# Mutating a nanobody against an EthD family reductase

The surface this nanobody covers on its target, an EthD family reductase from a Rhodospirillaceae bacterium, is a stretch of helix and a neighbouring loop. It mixes acidic and amide side chains with a few hydrophobic ones. Every structure and every effect on binding here comes from a predictive model, and nothing has been measured.

Target: MSENILVVLTNPVAGKEDEFNDWYSNIHIQEICQLSGFKSAQRFKLGDAQMGPGGAHGYLAIYEIDGDPAAALEALKAARPDLNMTDALDRDTTSVLTFGAITAKVTAS

Starting nanobody: EVQLQASGGGFVQPGGSLRLSCAASGATGDIRAMGWFRQAPGKEREFVSAILVRRGEIHYYADSVKGRFTISRDNSKNTVYLQMNSLRAEDTATYYCAWWVKDSRNGLKIYWGQGTQVTVSS

Here is the predicted structure of the unmutated complex.
């Protein structure tokens, strides 16, 4: 079945990367995964190996959405005042997008 | 400024139990979360368990410790506990407590305790 994901690209505030990662990895993704419509989360760091110049973001979080992505986003919006947020997140460069699968998963044999 | 003191580590045989304590002192603000992390030699620090302090308490556990570990707190003593049952060799690590405290000026800040060693060996 089609899967939907939430893709969040982020940067730490300069000089606050450790605080940013401790907050994100150890509190934030757990809070998001308790919200209706979010069933898993994984964080990624921009790798050293790239095909060209790196992107504008050092970090990525991918959440799998269970069910309607619009409902999941409403749950996130409603929860936002109660989320524990850090001043180590650079909000000005944060990008938040949803995507839906348009193929079955193709795996290497 | 929050200072954390972790204690309760030790040596124990597989299947045994230990209870860790982490007491906070100093100027505590709006406490938002308290938790435990561990680091085995040669490995990265990993999440073990946390209490998120909201309307009521929400308790989280890493999959590897669910059903064996229980996190709790005593607000009157500013202390968080980790009850560790059915211990395994893979639980051997230095255990660190952490408190997330909201500062009115700067938002959420993390304070770390010194580690307490837990060693599970036959």
């Amino acid at each position: 079945m089609s899967e939907n994901i939430l893709v969040v690209l982020t940067n730490p505030v300069a000089g606050k990367e450790d605080e940013f990662n401790d907050w994100y990895s150890n509190i934030h993704i757990q809070e998001i995964c308790q919200l209706s419509g979010f069933k898993s989360a994984q964080r990624f760091k921009l790798g050293d190996a790239q095909m060209g110049p790196g992107g504008a973001h050092g970090y990525l979080a991918i959440y799998e959405i269970d069910g309607d992505p619009a409902a999941a986003l409403e749950a996130l919006k409603a929860a936002r005042p109660d989320l524990n947020m850090t001043d180590a997140l650079d909000r000005d460069t944060t990008s938040v997008l949803t995507f839906g699968a348009i193929t079955a998963k193709v795996t290497a044999s | 400024e929050v200072q954390l003191q972790a204690s309760g580590g030790g040596f124990v045989q597989p299947g045994g139990s230990l209870r860790l304590s982490c007491a906070a002192s100093g100027a505590t603000g709006d406490i938002r979360a308290m938790g435990w992390f561990r680091q085995a030699p040669g490995k990265e620090r990993e999440f073990v368990s946390a209490i998120l302090v909201r309307r009521g308490e929400i308790h989280y556990y890493a999959d590897s410790v669910k059903g064996r570990f229980t996190i709790s707190r005593d607000n009157s003593k500013n202390t968080v506990y980790l009850q560790m049952n059915s211990l395994r060799a893979e639980d051997t690590a230095t255990y660190y407590c952490a408190w997330w405290v909201k500062d009115s000026r700067n938002g959420l800040k993390i304070y770390w305790g010194q580690g307490t060693q837990v060693t599970v060996s036959s």

Residues are numbered sequentially along each chain, without an antibody numbering scheme. Each candidate is made from the best design so far, the incumbent, and compared with it.

## L108M

The binder's Leu108, in CDR3, rests against Asn84 and Met85 of the target loop. L108M gives no predicted change in affinity, and the incumbent stays. Methionine is similarly hydrophobic, so it may be a fair substitute, but the candidate cannot be placed reliably enough to read its contacts.

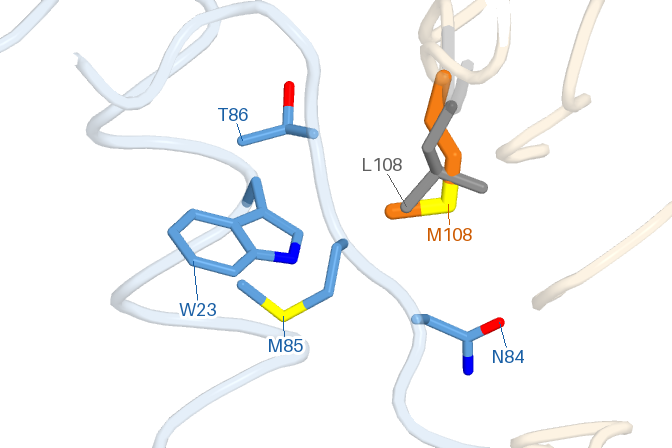
L108M near target Trp23, Asn84, Met85 and Thr86, with the old side chain gray, the new one orange and the target's residues blue. Throughout, dashed lines are the polar contacts of just the one model drawn; only those that persist from model to model count as bonds in the text.

## L52A

The binder's Leu52, in CDR2, lies against Ile27 and Glu31 on the target helix. With L52A, predicted binding deteriorates. The new pose is uncertain, but a lone methyl group probably falls short of the surface that leucine covers.

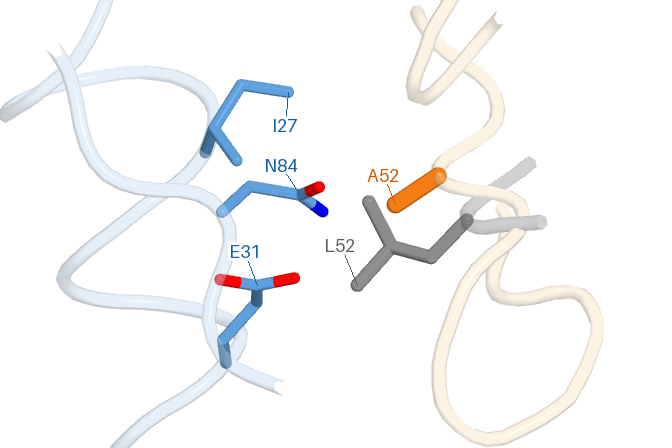
L52A with target Ile27, Glu31 and Asn84.

## L52H and L108Y

This candidate puts rings in place of both binder leucines, Leu52 by target Ile27 and Glu31, and Leu108 by target Asn84 and Met85. It comes out worse than the incumbent in the prediction, without a dependable pose. Either ring might fit poorly, and the pair does not tell us which.

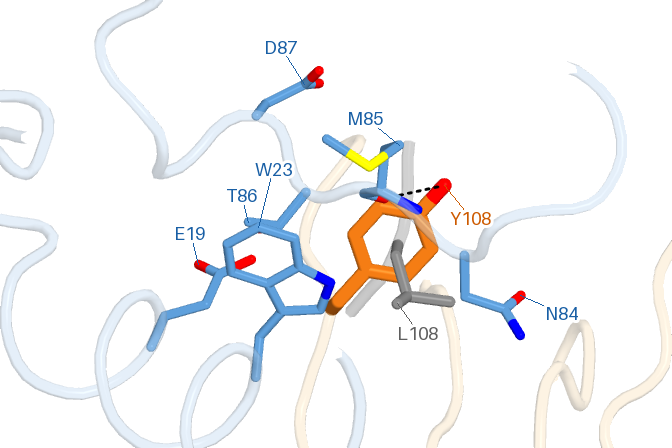
L108Y among target Glu19, Trp23 and Asn84 through Asp87.

## R32W and N106G

The binder's Arg32, in CDR1, leans on target Asn84, while its Asn106, in CDR3, only grazes target Asp87. Together, R32W and N106G are predicted to be detrimental. The contacts are unresolved. Tryptophan's bulk or glycine's added flexibility could be responsible.

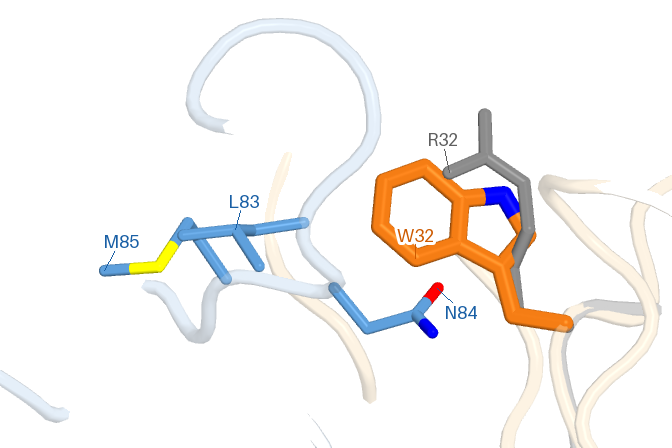
R32W, laid onto the earlier design's pose, beside target Leu83, Asn84 and Met85.

## G107N

The binder's Gly107, in CDR3, has no side chain and no lasting contact with the target. In predicted binding, G107N has the advantage, and it becomes the incumbent.

Asn107 now lies against target Asp87. Elsewhere in the binder, Lys102 reaches target Asn84 and Leu108 reaches Ile27, while Tyr60 gives up Gln34 and gains a hydrogen bond to the backbone of Asn26. Replacing glycine both adds surface and restricts the backbone, so a steadier CDR3 may explain these wider changes.

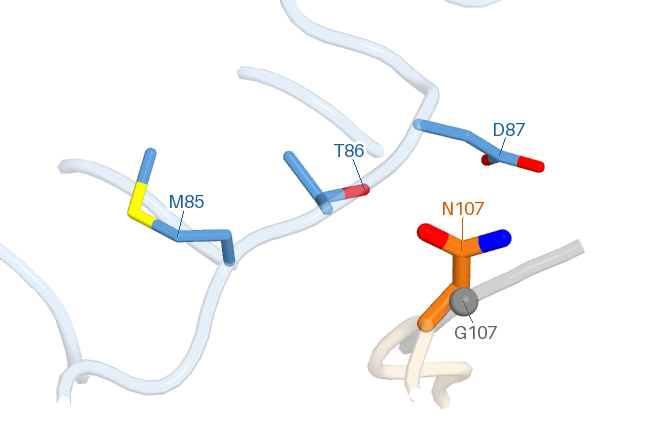
G107N beside target Met85, Thr86 and Asp87.

## R32Y

In the new incumbent, binder Arg32 both touches target Asn84 and hydrogen-bonds to it. R32Y brings a large loss in predicted affinity. No trustworthy pose emerges, but a rigid ring may be unable to settle where the flexible arginine does.

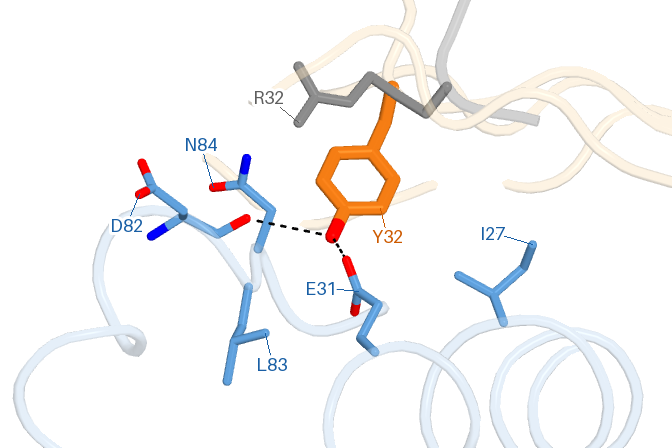
R32Y with target Ile27, Glu31, Asp82, Leu83 and Asn84.

## R32H

Histidine offers a smaller ring in place of the same binder arginine and its hydrogen bond to target Asn84. Predicted binding deteriorates sharply, and the pose is again unclear. Histidine can form hydrogen bonds, so that ability alone seems insufficient here.

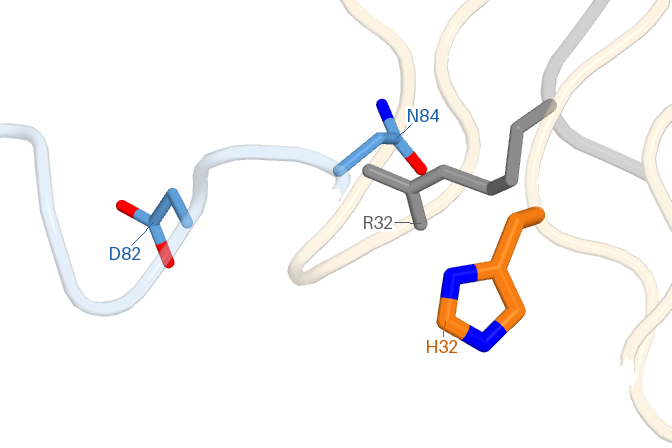
R32H near target Asp82 and Asn84.

## R32Y and L108M

Here binder Arg32, the partner of target Asn84, changes along with Leu108, which now contacts target Ile27 and Asn84 and shares a backbone hydrogen bond with Met85. The computed result is far worse than the incumbent's, with no reliable placement. R32Y alone does similar damage, so tyrosine is the likely cause, and methionine offers no rescue.

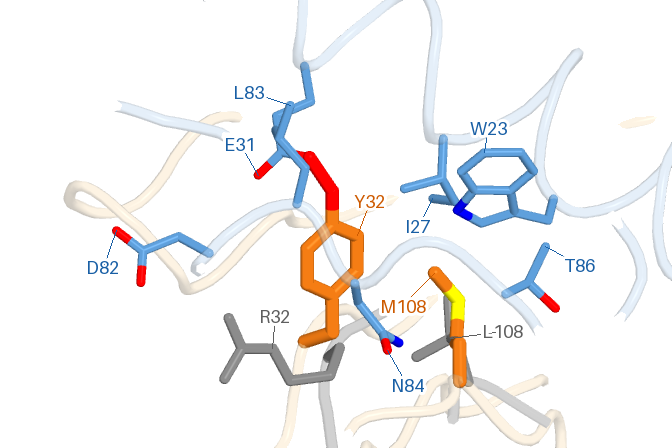
L108M and R32Y with target Trp23, Ile27, Glu31, Asp82, Leu83, Asn84 and Thr86.

## R32Q

Glutamine replaces binder Arg32 at target Asn84 with a flexible, uncharged polar chain. R32Q is expected to be highly detrimental to binding. Its contacts cannot be read, but ring bulk evidently is not the whole story at this position. Losing a positive charge near acidic target residues might also matter.

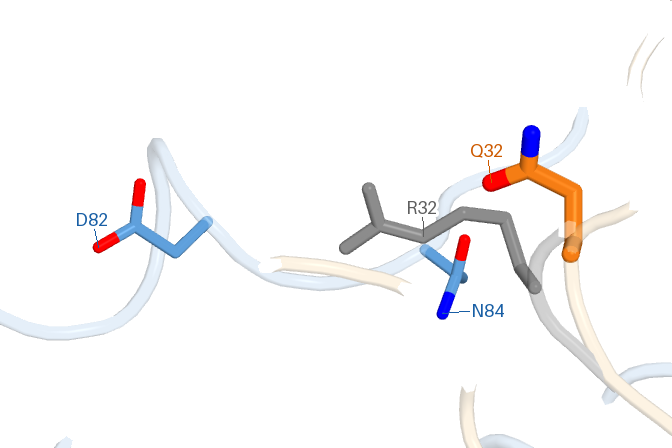
R32Q near target Asp82 and Asn84.

## L52N

In the incumbent, binder Leu52 sits against target Glu31. Between L52N and the incumbent, the predicted advantage goes to the incumbent by a wide margin. The pose is unsettled. Asparagine is close to leucine in size, which suggests that nonpolar character matters here.

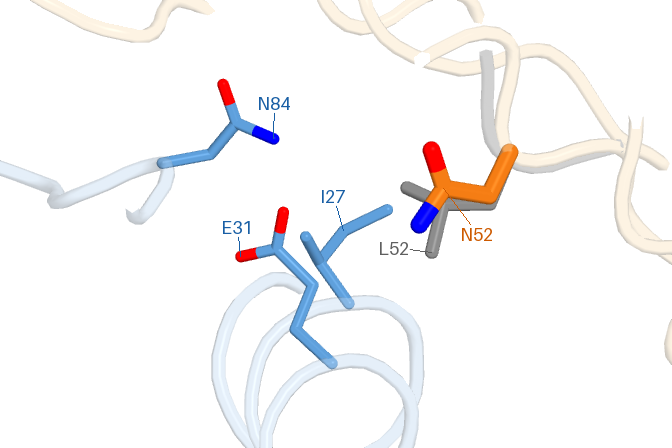
L52N, laid onto the earlier design's pose, with target Ile27, Glu31 and Asn84.

## L52R

Arginine in place of binder Leu52 puts a positive charge by its contact, target Glu31. The candidate shows a large loss in predicted affinity, and no salt bridge can be established from its uncertain pose. As with the other substitutions here, the likely cost is the loss of a snug hydrophobic fit: a glutamate has methylene groups to cover as well as a charge.

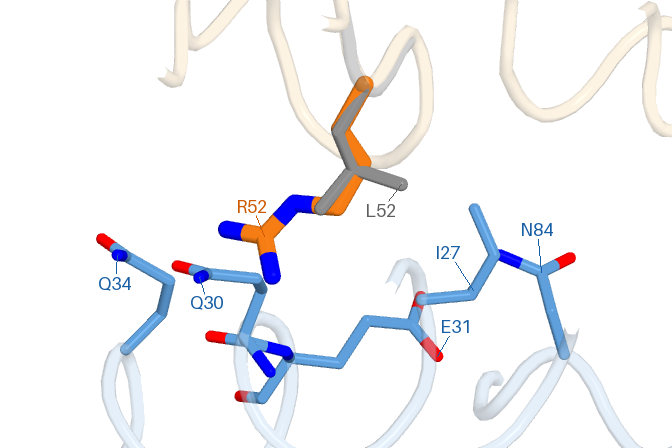
L52R, laid onto the earlier design's pose, with target Ile27, Gln30, Glu31, Gln34 and Asn84.

## R32I and N107F

Two polar binder residues become hydrophobic: Arg32, hydrogen-bonded to target Asn84, and Asn107, against target Asp87. Predicted binding improves, and both mutations are carried forward.

Ile32 keeps contact with Asn84 without the hydrogen bond, and Phe107 spreads over Thr86 and Asp87. The binder's Lys102 now hydrogen-bonds to Asn84, and its Arg105 forms a salt bridge with Asp87. Broader coverage of the loop may explain the gain, though neither mutation can be credited alone. Position 32 can do without a charge in this setting, perhaps because Lys102 takes over the polar role.

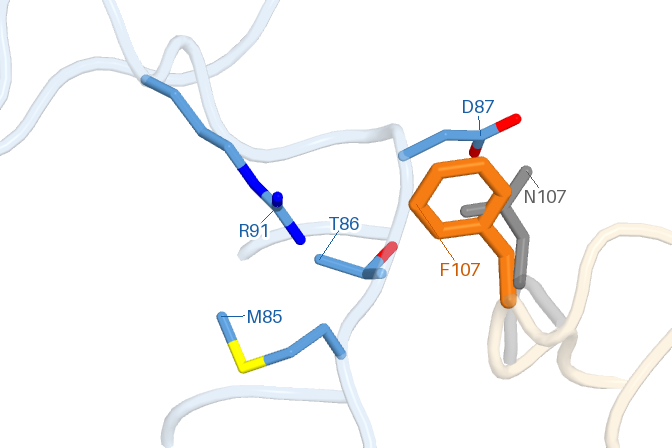
N107F with target Met85, Thr86, Asp87 and Arg91.

## W100F

The binder's Trp100, in CDR3, lies across target Asn26 and Ile27. W100F comes out far worse in the prediction and cannot be positioned with confidence. Phenylalanine is still aromatic, but it is smaller and lacks the indole NH, and either difference could matter against this helix.

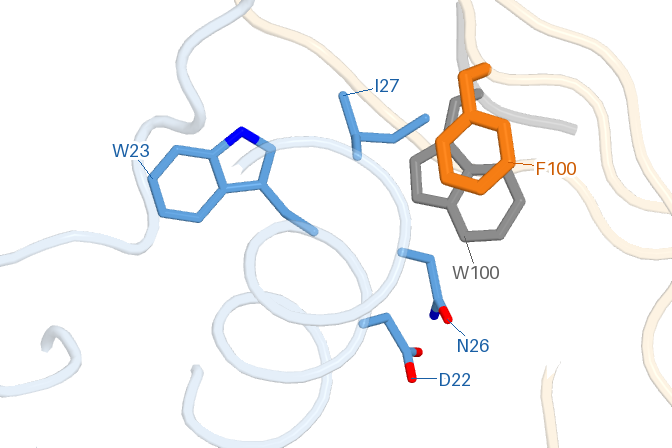
W100F with target Asp22, Trp23, Asn26 and Ile27.

## R54A

The binder's Arg54, in CDR2, forms a salt bridge with target Glu31 and a hydrogen bond to the backbone of Asp82. R54A is predicted to be beneficial and becomes the incumbent.

Ala54 merely brushes Glu31 and Asn84, and binder Asp103 comes close to the like-charged target Asp87. These contacts do not explain the gain. Possibly the cost of immobilizing arginine and stripping away its water outweighs its bonds.

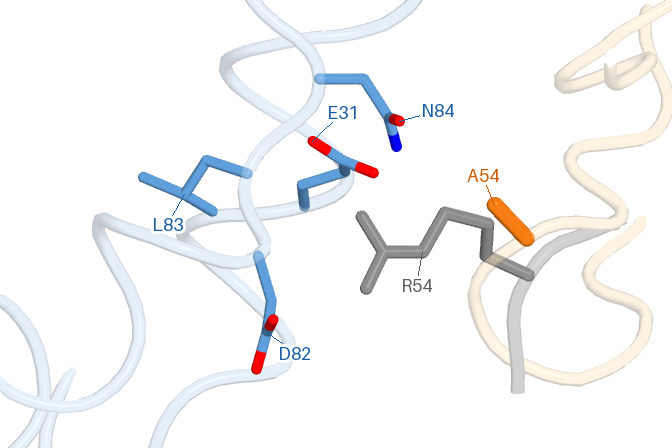
R54A with target Glu31, Asp82, Leu83 and Asn84.

## I32T

Binder Ile32, against target Asn84, becomes threonine, which is also branched but smaller and more polar. In predicted binding, the incumbent has the advantage. Thr32 still touches Asn84 but gains no hydrogen bond, so it probably gives up nonpolar surface for nothing in return.

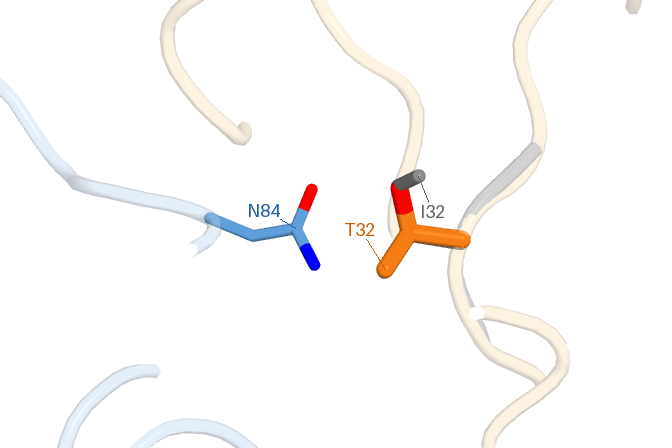
I32T beside target Asn84.

## I110T

The binder's Ile110, in CDR3, rests against target Asp22. I110T yields a gain in predicted affinity and is kept.

Thr110 retains that contact and hydrogen-bonds to target Glu19 through both its side chain and its backbone. Binder Trp112 now touches and hydrogen-bonds to Asp22, and Trp100 bonds to that residue's backbone, although Lys109 loses a salt bridge with Glu19. The same substitution as at position 32 probably pays off here because the hydroxyl finds a partner.

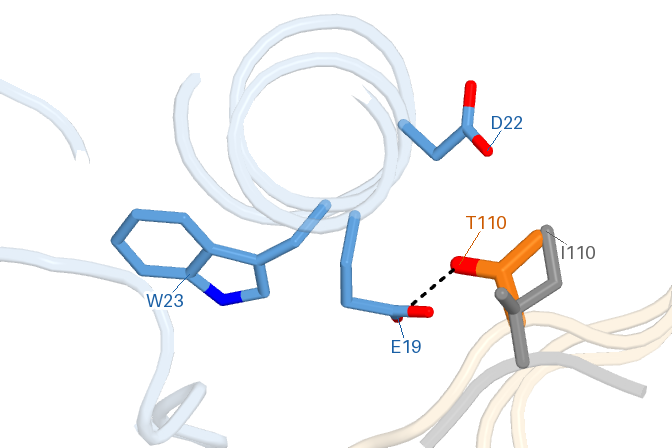
I110T with target Glu19, Asp22 and Trp23.

## The final design

The best design carries R32I, R54A, G107F (by way of asparagine) and I110T. Its predicted binding is far better than that of the start, and its interface is modelled with confidence.

Final nanobody: EVQLQASGGGFVQPGGSLRLSCAASGATGDIIAMGWFRQAPGKEREFVSAILVARGEIHYYADSVKGRFTISRDNSKNTVYLQMNSLRAEDTATYYCAWWVKDSRNFLKTYWGQGTQVTVSS

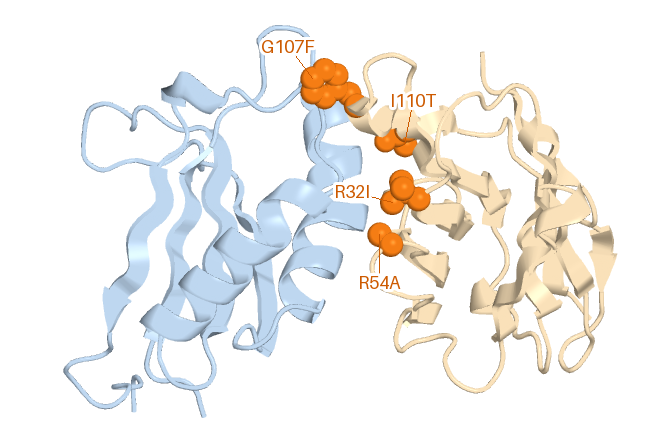
The whole final complex, with the target pale blue, the binder pale orange and side chains that differ from the start as orange spheres.

## What this target wants from a binder

Along the target helix, the predictions favor a nonpolar centre: binder Trp100 over Asn26 and Ile27, Leu52 over Ile27, Gln30 and Glu31, and Leu108 over Trp23 and Ile27. Framework residues Phe37 and Tyr60 add contacts at Asn26. At the acidic end, target Glu19 and Asp22, they favor hydrogen-bond donors such as binder Thr110 and Trp112.

On the target loop, they favor a side chain at binder position 107 over glycine, with Phe107 against Thr86 and Asp87 and Ile32 against Asn84 the best pairing tried. The binder's Lys102 supplies a hydrogen bond to Asn84, and its Arg105 and Lys109 pair with Asp87.

The predictions argue against shrinking Trp100, making Leu52 smaller or polar, and putting a ring, glutamine or threonine at position 32. They also caution against adding positive charge simply because the surface is acidic: arginine fares worse than leucine at position 52, and worse than alanine at position 54 despite its salt bridge.